# Reading a minibinder interface on a streptococcal acetyltransferase

The target is a GNAT family acetyltransferase from Streptococcus: MIRLAERRDLSAIEKLLREISQVHHEVRPDLFKPASLKFSLEDLVELLGNPRKPIFVYEEEGKVLGHLFLEFKVSDNSVRYPKKSLYIEDLCLAQEARHQGIGQKLLQFAEKYGRDHGAYNVTLNVWHANQNAYHFYDKAGFTPQQIQMEKIL

The starting design is a 67-residue minibinder: GPELFSLQEVLDQFKGQAQEVEFENHLIFIMSDGSAFVYERNEKGEFRKVKASPKIEEVVRKVLESQ

The two are predicted to dock like this:
Amino acid sequence: MIRLAERRDLSAIEKLLREISQVHHEVRPDLFKPASLKFSLEDLVELLGNPRKPIFVYEEEGKVLGHLFLEFKVSDNSVRYPKKSLYIEDLCLAQEARHQGIGQKLLQFAEKYGRDHGAYNVTLNVWHANQNAYHFYDKAGFTPQQIQMEKIL
Amino acid sequence: GPELFSLQEVLDQFKGQAQEVEFENHLIFIMSDGSAFVYERNEKGEFRKVKASPKIEEVVRKVLESQ
């Protein structure tokens, strides 16, 4: 089941954050430190209960198998209409939970959550070198909104 | 800076996952693991996330003991 994260989940969430950090390091070791944390435990405690940055977990039989970090954003831009977006900050599965449709369930939950809260779209960033994640989102109907280009000097 | 939320924002995030308790000018949401989230209402009806006072901690304890 998918539910709002609680304090009891933070140790499992931290483990998942280390796992995805390691994936990023493996695809771009020049840019990402190995097994680092994007959010400290203090950051995670502060985030819990913030309705604009909700954190969900996928739990099955008392075990956390995935997490979903969301953020509501409204851009302020002199050249664009203001739109409410639901940004996926992080969607991560435990290694043992992969290939069981759990990622799709988390993504479908995010889409419904965005619709229920008046979001115009769901957005995320994916590193181009992470082709597995790119294909997952592409198959789910995501299309590029913008592309950040790189030339190493 | 103190981030302020509407009543609807505070209520919507807990949808059926917490026991809601009112105490003075606070809304308290008690989670299944016994932890609680506390929101203080200001004069404009807006909410900020706050730490539980000793009085609120006692309210939470009493609710959990009645379970």
């Amino acid at each position: 089941m998918i539910r709002l994260a609680e304090r009891r989940d933070l140790s499992a969430i931290e483990k998942l954050l280390r796992e995805i950090s390691q994936v990023h390091h493996e695809v771009r070791p020049d840019l990402f430190k190995p097994a680092s944390l994007k959010f400290s435990l203090e950051d995670l405690v502060e985030l819990l209960g913030n309705p604009r940055k909700p954190i969900f977990v996928y739990e099955e039989e008392g075990k956390v198998l995935g997490h979903l970090f969301l953020e509501f954003k409204v851009s302020d831009n002199s050249v664009r209409y203001p739109k409410k977006s639901l940004y996926i900050e992080d969607l991560c599965l435990a290694q043992e939970a992969r290939h069981q449709g759990i990622g799709q369930k988390l993504l479908q939950f995010a889409e419904k959550y965005g619709r229920d809260h008046g979001a115009y779209n769901v957005t995320l960033n994916v590193w181009h070198a992470n082709q597995n994640a790119y294909h997952f989102y592409d198959k789910a109907g995501f299309t590029p909104q913008q592309i950040q280009m790189e030339k190493i000097l | 800076g103190p981030e302020l939320f509407s009543l609807q924002e505070v209520l919507d995030q807990f949808k059926g996952q917490a026991q809601e308790v009112e105490f003075e000018n606070h809304l308290i949401f008690i989670m299944s693991d016994g932890s609680a989230f506390v929101y203080e209402r200001n004069e404009k009806g807006e909410f900020r996330k706050v730490k539980a006072s000793p009085k609120i901690e006692e309210v939470v304890r009493k609710v959990l003991e009645s379970q």

The site centres on a target loop made of Leu48, Gly49, Asn50, Pro51 and Arg52, which offers exposed backbone, some nonpolar surface and a positive charge. Beside it lies a second patch, from Arg3 to Arg8 of the target. The binder meets both with its first helix, its sheet and several loops.

All structures and binding changes here are computational predictions, not observations. Each round mutates the best design so far, called the template, and is judged against it.

## Round 1: V10I and K49L

What happens when the binder takes V10I in its first helix and K49L in its fourth strand?

Result: Predicted binding is stronger, and both mutations enter the template. Lys49's hydrogen bonds to the target backbone at Glu46 and Leu48 give way to leucine resting against target Gly49. Ile10 grazes target Pro51, where valine had no steady contact. Added nonpolar contact may help, but this round cannot divide the credit.

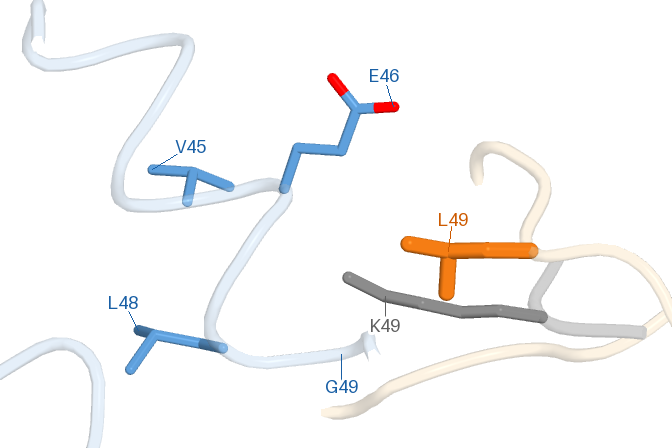
K49L beside target Glu46, Leu48 and Gly49, with the old side chain gray, the new one orange and target residues blue. Dashes in these pictures mark polar contacts in a single prediction; the text counts only contacts that most of the models share.

## Round 2: L49K

What if L49K restores the lysine while Ile10 stays?

Result: Binding is predicted to be weaker, so Leu49 remains. Lysine hydrogen-bonds to the target backbone at Val45, Glu46 and Leu48, but binder Gln13 and Asp33 lose bonds to target Leu48 and Arg7, respectively. In this template, the losses elsewhere seem to outweigh the local gain.

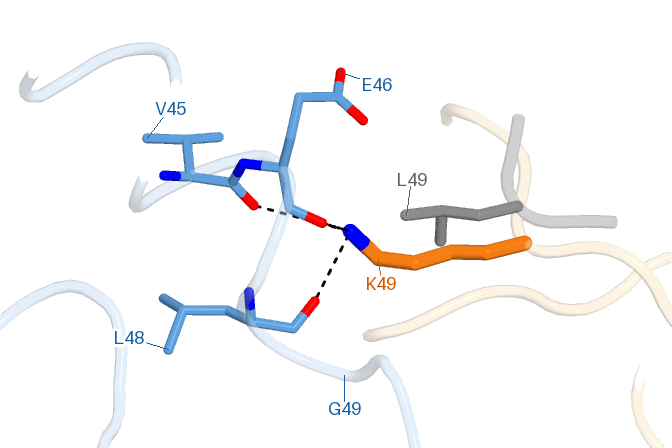
L49K with target Val45, Glu46, Leu48 and Gly49.

## Round 3: E3S and Q13E

How does the binder fare with E3S in its opening loop and Q13E in its first helix?

Result: Predicted binding is far weaker, and the template stands. The variant cannot be placed reliably. In the template, Glu3 bonds to target Asn50 and Arg52, while Gln13 hydrogen-bonds to the backbone of target Leu48. Serine cannot form a salt bridge, and charged glutamate cannot donate a hydrogen bond, so either mutation could be responsible.

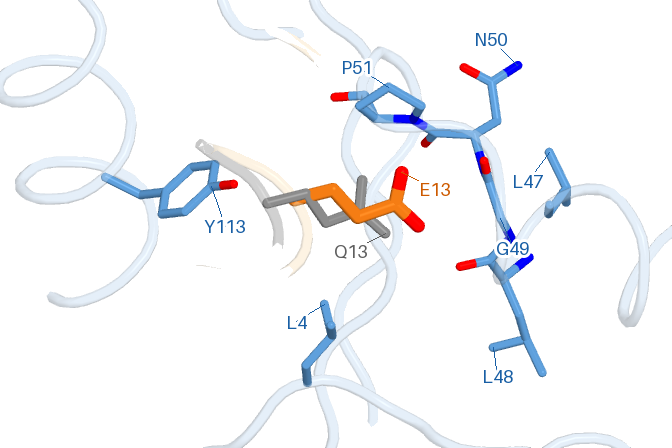
Q13E laid onto the template's pose, near target Leu4, Leu48 and Pro51.

## Round 4: E9S

What does E9S, a shortening in the first helix, do alone?

Result: It makes predicted binding much weaker and is dropped. Glu9 lies against target Pro51 and forms a salt bridge with target Arg52. The variant has no dependable pose to inspect, but serine plausibly lacks the reach and charge for that job.

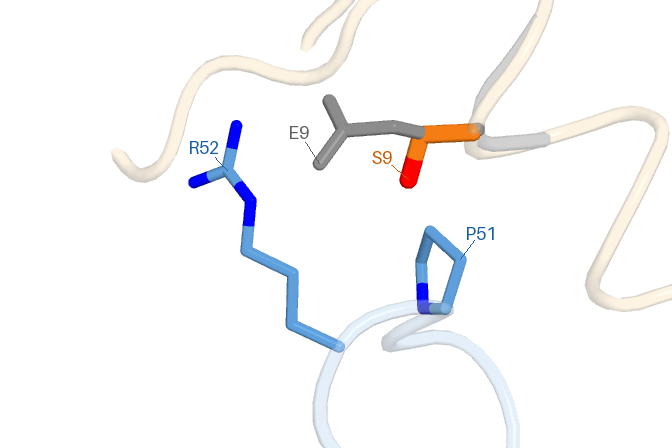
E9S overlaid on the template's pose, beside target Pro51 and Arg52.

## Round 5: F37Y

What follows when F37Y adds a hydroxyl in the third strand?

Result: Far weaker binding is predicted, and Phe37 stays. Its ring covers target Leu48 and Gly49, whereas the tyrosine variant finds no convincing placement. The hydroxyl may crowd the interface or be buried without a partner.

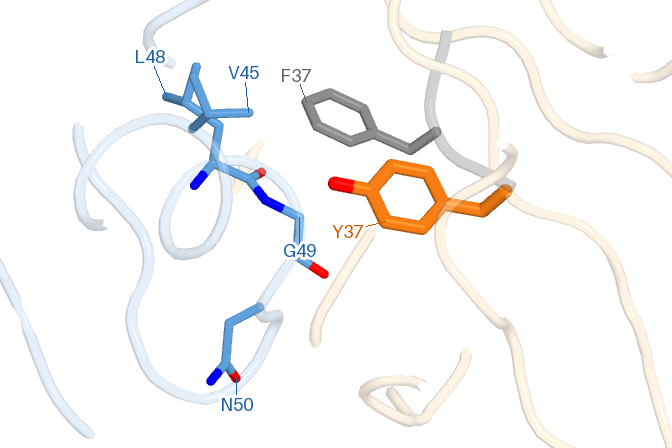
F37Y superimposed on the template's pose, with target Leu48 and Gly49.

## Round 6: I10Y

How does the first helix respond to an aromatic ring, introduced by I10Y?

Result: Predicted binding becomes much weaker, so the template keeps Ile10. Isoleucine only brushes target Pro51, and with tyrosine the binding arrangement is uncertain. A light contact need not mean spare room: the ring may disturb the binder's own packing.

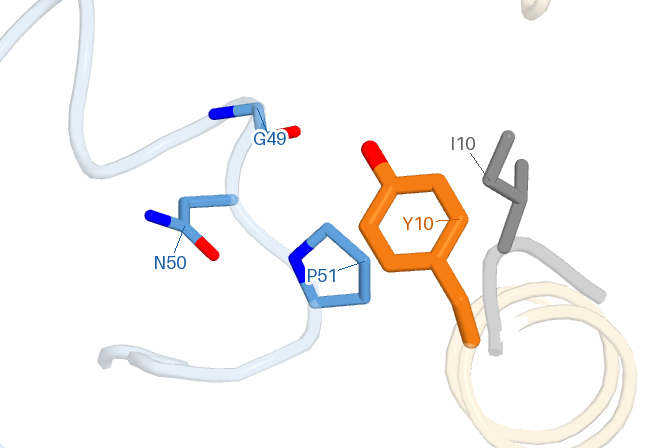
I10Y placed on the template's pose, near target Gly49, Asn50 and Pro51.

## Round 7: F5W and S35Q

What about two larger side chains, F5W in the opening loop and S35Q in the third strand?

Result: The pair gives far weaker predicted binding and is discarded. In the template, Phe5 lies along target Asn50, Pro51 and Arg52, and Ser35 meets target Arg7. Either enlargement could spoil the fit, but no trustworthy pose emerges to show how.

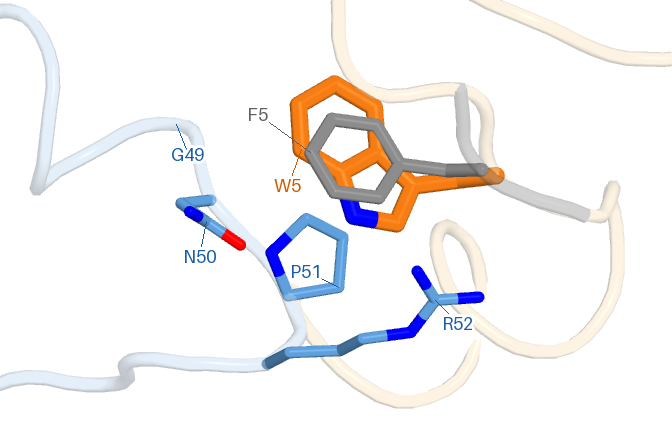
F5W with target Asn50, Pro51 and Arg52.

## Round 8: Q13Y

What comes of Q13Y, which trades an amide for an aromatic ring in the first helix?

Result: Predicted binding is far stronger, and Tyr13 joins the template. Like glutamine, it contacts target Leu4 and Pro51 and hydrogen-bonds to the backbone of target Leu48. It also spreads over target Leu48, Gly49, Asn50 and Pro54, while binder Gln17 gains a backbone bond to target Leu4. Flat rings suit proline and exposed peptide surfaces, which probably outweighs some packing lost by binder Glu9 and Phe14.

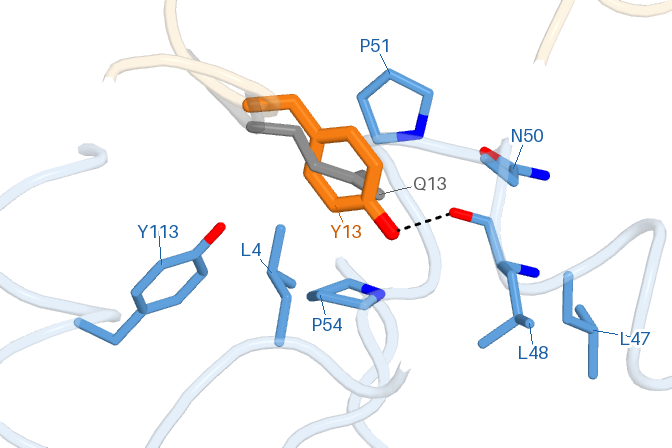
Q13Y among target Leu4, Leu48, Asn50, Pro51 and Pro54.

## Round 9: L49K

With Tyr13 in place, what does L49K do in the fourth strand?

Result: This time stronger binding is predicted, and Lys49 is carried forward. Leucine's contacts with target Glu46 and Gly49 are exchanged for hydrogen bonds to the target backbone at Glu46 and Leu48. In round 2, lysine cost binder Gln13 its backbone bond; here Tyr13 still has one, now to target Gly49. That difference may explain the reversal.

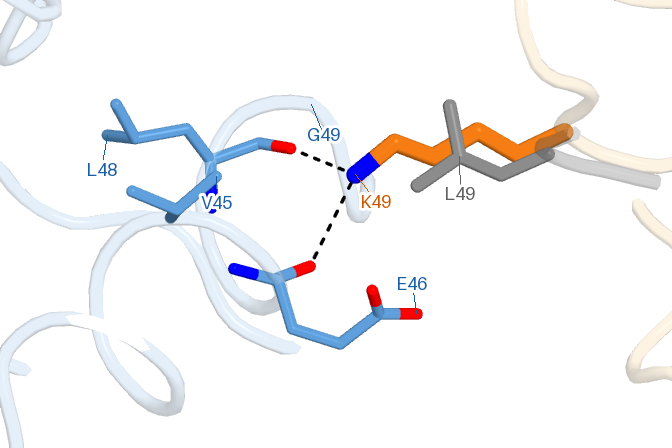
L49K facing target Val45, Glu46, Leu48 and Gly49.

## Round 10: E3S and L4E

What if E3S and L4E shift a negative charge one step along the binder's opening loop?

Result: Predicted binding is about the same, and the template is unchanged. Ser3 gives up glutamate's bonds to target Asn50 and Arg52, while position 4 keeps its backbone bond to that arginine. The backbones of binder Gly1 and Pro2 now bond to it too, perhaps compensating. This casts suspicion on Q13E in round 3, without isolating it.

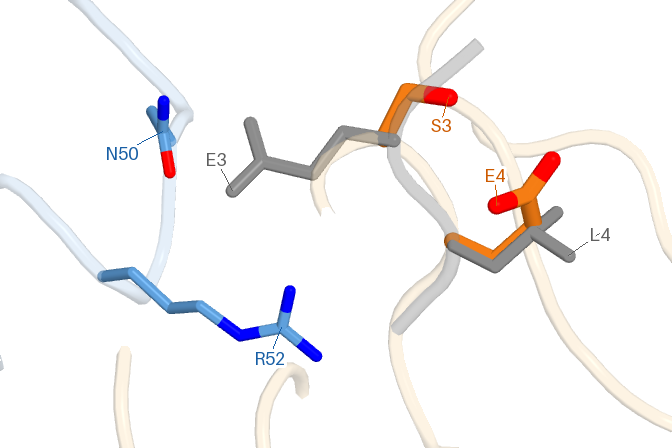
E3S and L4E beside target Asn50 and Arg52.

## Round 11: Y13F and F37N

How do Y13F in the first helix and F37N in the third strand act together?

Result: They leave predicted binding roughly level, and neither is kept. Phe13 covers the same target residues as tyrosine but loses the hydrogen bond to target Gly49. Asn37 only skims target Leu48 and Gly49. The ring at position 13 seems more important than its hydroxyl, though new contacts, including binder Asp12 with target His117, could mask a cost.

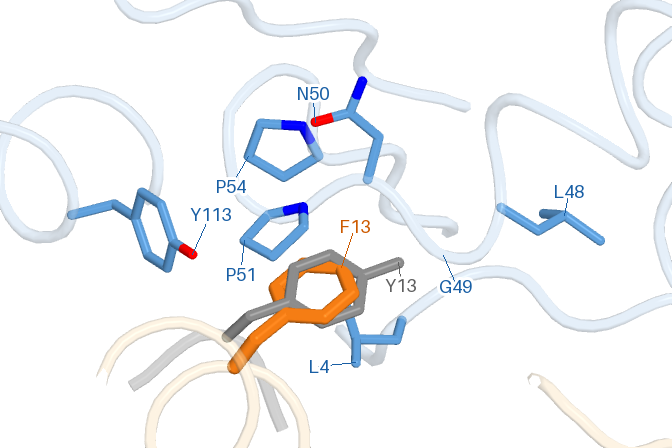
Y13F with target Leu4, Gly49, Pro51 and Pro54.

## Round 12: E9I and Q17L

What happens when E9I in the first helix and Q17L in the following loop make both positions nonpolar?

Result: Much weaker binding is predicted, and the pair is rejected. Ile9 touches target Pro51 but forfeits the salt bridge to target Arg52, with which binder Leu4 and Phe5 also lose contact. Leu17 still meets target Leu4, without glutamine's hydrogen bond. Together with round 4, this suggests that Glu9 holds the arginine in place, although Q17L may share the blame.

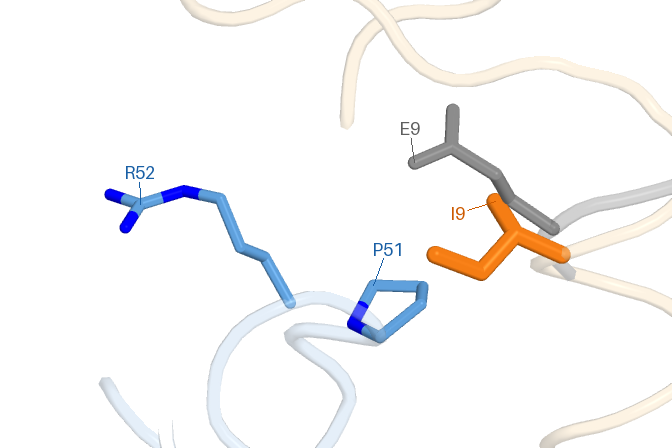
E9I next to target Pro51 and Arg52.

## Round 13: K55E

What does a charge reversal, K55E, do in the second helix?

Result: Predicted binding hardly changes, and Lys55 stays. Neither side chain makes lasting contact with the target, so the charge is probably too distant to matter.

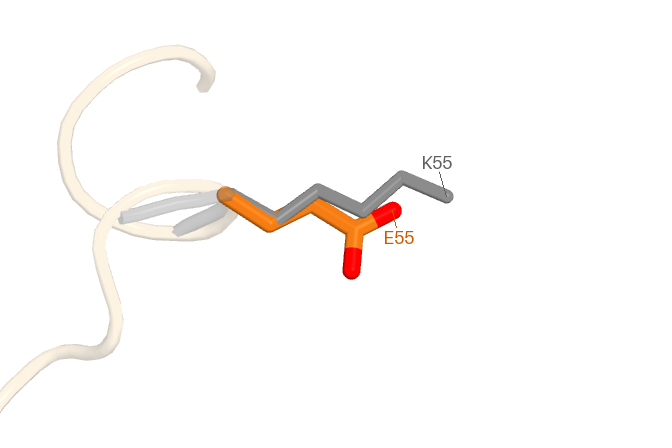
K55E, with no target residue close enough to draw.

## Round 14: Y13R

How does Y13R, placing a long, positive side chain in the first helix, compare?

Result: Predicted binding is far weaker, so Tyr13 is retained. Tyrosine spans target Leu4, Pro51, Pro54 and the nearby loop, whereas the arginine variant has no reliable docking position. A flexible, charged group is probably a poor match for this largely nonpolar patch.

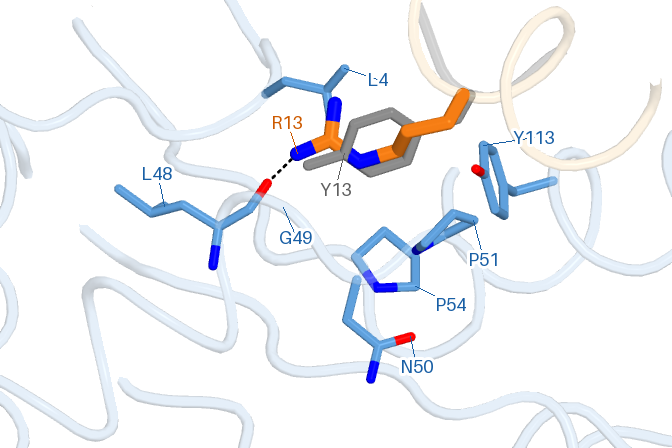
Y13R with target Leu4, Gly49, Pro51 and Pro54.

## Round 15: F37Q

What if F37Q replaces a third-strand ring with an amide?

Result: The predicted strength is similar, and the template holds. Gln37 lies against target Leu48 and Gly49 as phenylalanine does, while binder Ser32, Ser35 and Lys49 pick up contacts. An aromatic ring appears unnecessary here.

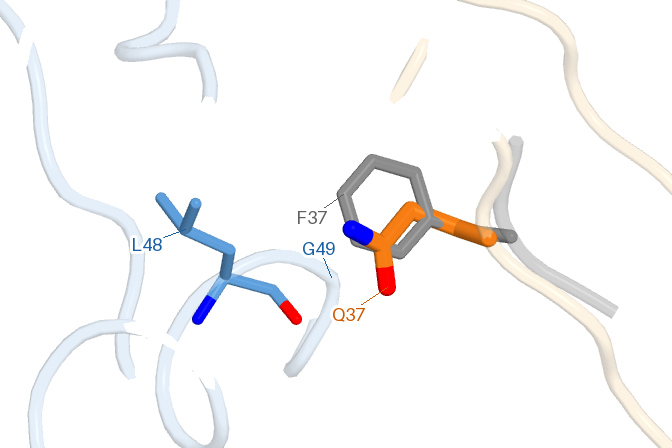
F37Q beside target Leu48 and Gly49.

## Round 16: F37N

And what does the shorter amide of F37N do by itself?

Result: Predicted binding is again about level, and Phe37 remains. Asparagine scarcely reaches target Leu48 and Gly49, so close packing here seems dispensable, and tyrosine's problem may be its length. Since F37N is neutral alone, Y13F was probably near neutral in round 11.

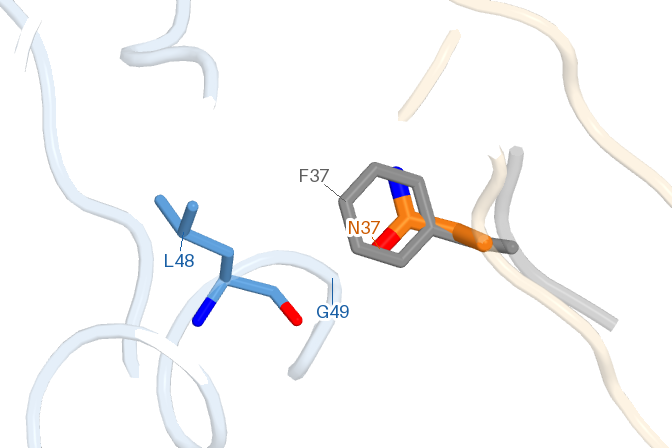
F37N beside target Leu48 and Gly49.

## Round 17: F5N

What does the same substitution do in the opening loop, as F5N?

Result: Here predicted binding is much weaker, and Phe5 is kept. Asn5 retains contact with target Pro51 but loses the ring's coverage of target Asn50 and Arg52. That broad surface appears to matter, so two interface phenylalanines can differ greatly in value.

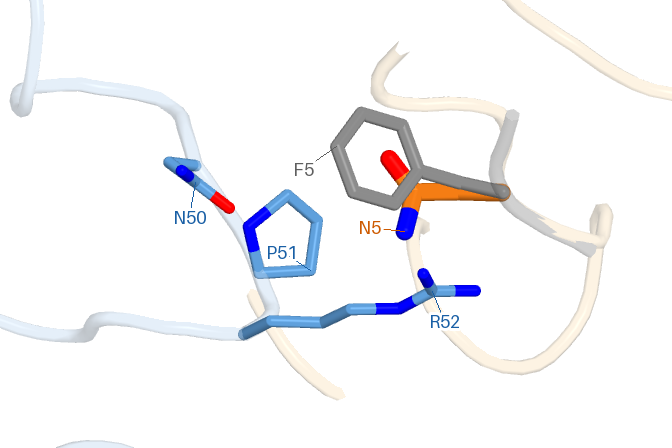
F5N with target Asn50, Pro51 and Arg52.

## Round 18: F14W and K49L

What comes of combining F14W in the first helix with K49L in the fourth strand?

Result: Weaker binding is predicted, and neither mutation is adopted. Trp14 makes only glancing contacts, adding target Leu48 and Gly49 to target Leu4. Leu49 trades lysine's hydrogen bonds for packing, and binder Gln17 lets go of target Leu4. The outcome agrees with round 9, though tryptophan's share is unknown.

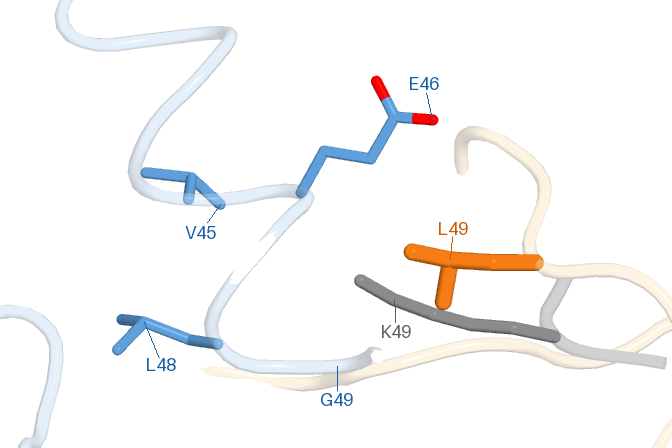
K49L near target Glu46, Leu48 and Gly49.

## Round 19: Y13V and Q17L

How does the binder fare with aliphatic side chains from Y13V in the first helix and Q17L in the next loop?

Result: Predicted binding is far weaker, and the template stays. Val13 reaches target Leu4 and Pro51 but loses target Gly49, Asn50 and Pro54, while Leu17 has no stable contact. Valine is probably too small to replace the ring, but the two mutations cannot be separated.

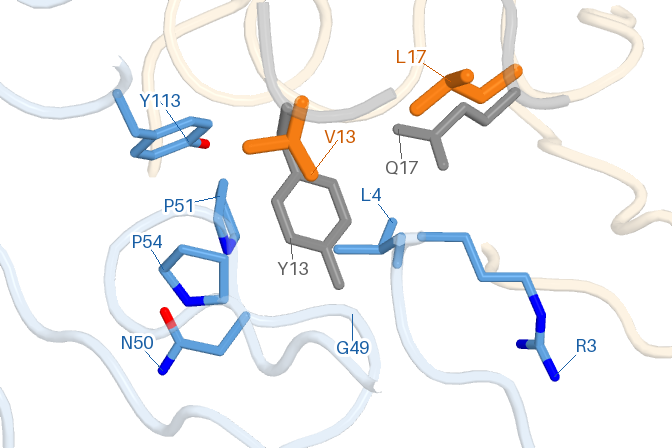
Y13V and Q17L with target Arg3, Leu4, Pro51 and Pro54.

## The final design

The best design overall is the template from round 9: GPELFSLQEILDYFKGQAQEVEFENHLIFIMSDGSAFVYERNEKGEFRKVKASPKIEEVVRKVLESQ

It differs from the start by V10I and Q13Y, with position 49 back to lysine. Its predicted binding is far stronger than the starting design's, and its interface is modelled with confidence.

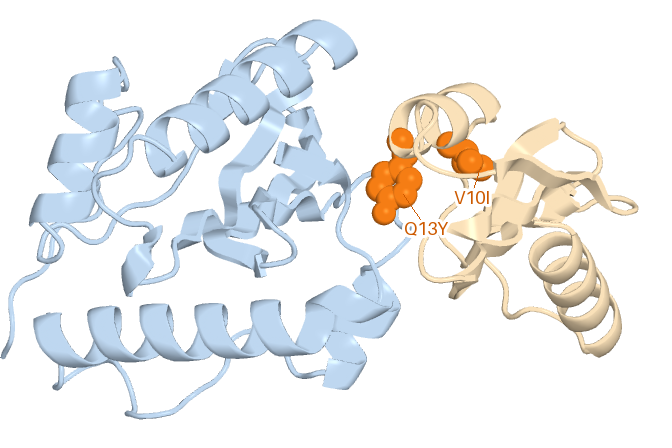
The final complex, with the target pale blue, the binder pale orange and the V10I and Q13Y side chains as orange spheres.

## What this target wants from a binder

The predictions favor aromatic rings around target Pro51. At binder position 13, tyrosine covers the surface between target Leu4 and Pro54, and phenylalanine appears to serve as well. At position 5, phenylalanine spans target Asn50 to Arg52. Glutamate at position 9 is favored as the salt-bridge partner of that arginine, whereas binder Glu3 can be replaced, at least alongside L4E.

Around this core, the predictions favor hydrogen bonds to the target backbone. Binder Lys49 is preferred once Tyr13 is present, although leucine does better with Gln13. Binder Gln17 may help too, but is never changed alone. Binder Met31, Ser32 and Asp33 meet target Glu6, and binder Tyr39 bonds to target Gly49, with their importance untested. Position 37 accepts phenylalanine, glutamine or asparagine.

The changes to avoid, by these predictions, are arginine at 13, asparagine at 5, serine at 9, and tyrosine at 10 or 37. Glutamate or valine at 13, isoleucine at 9 and tryptophan at 5 also look unfavorable, though that evidence comes only from paired mutations.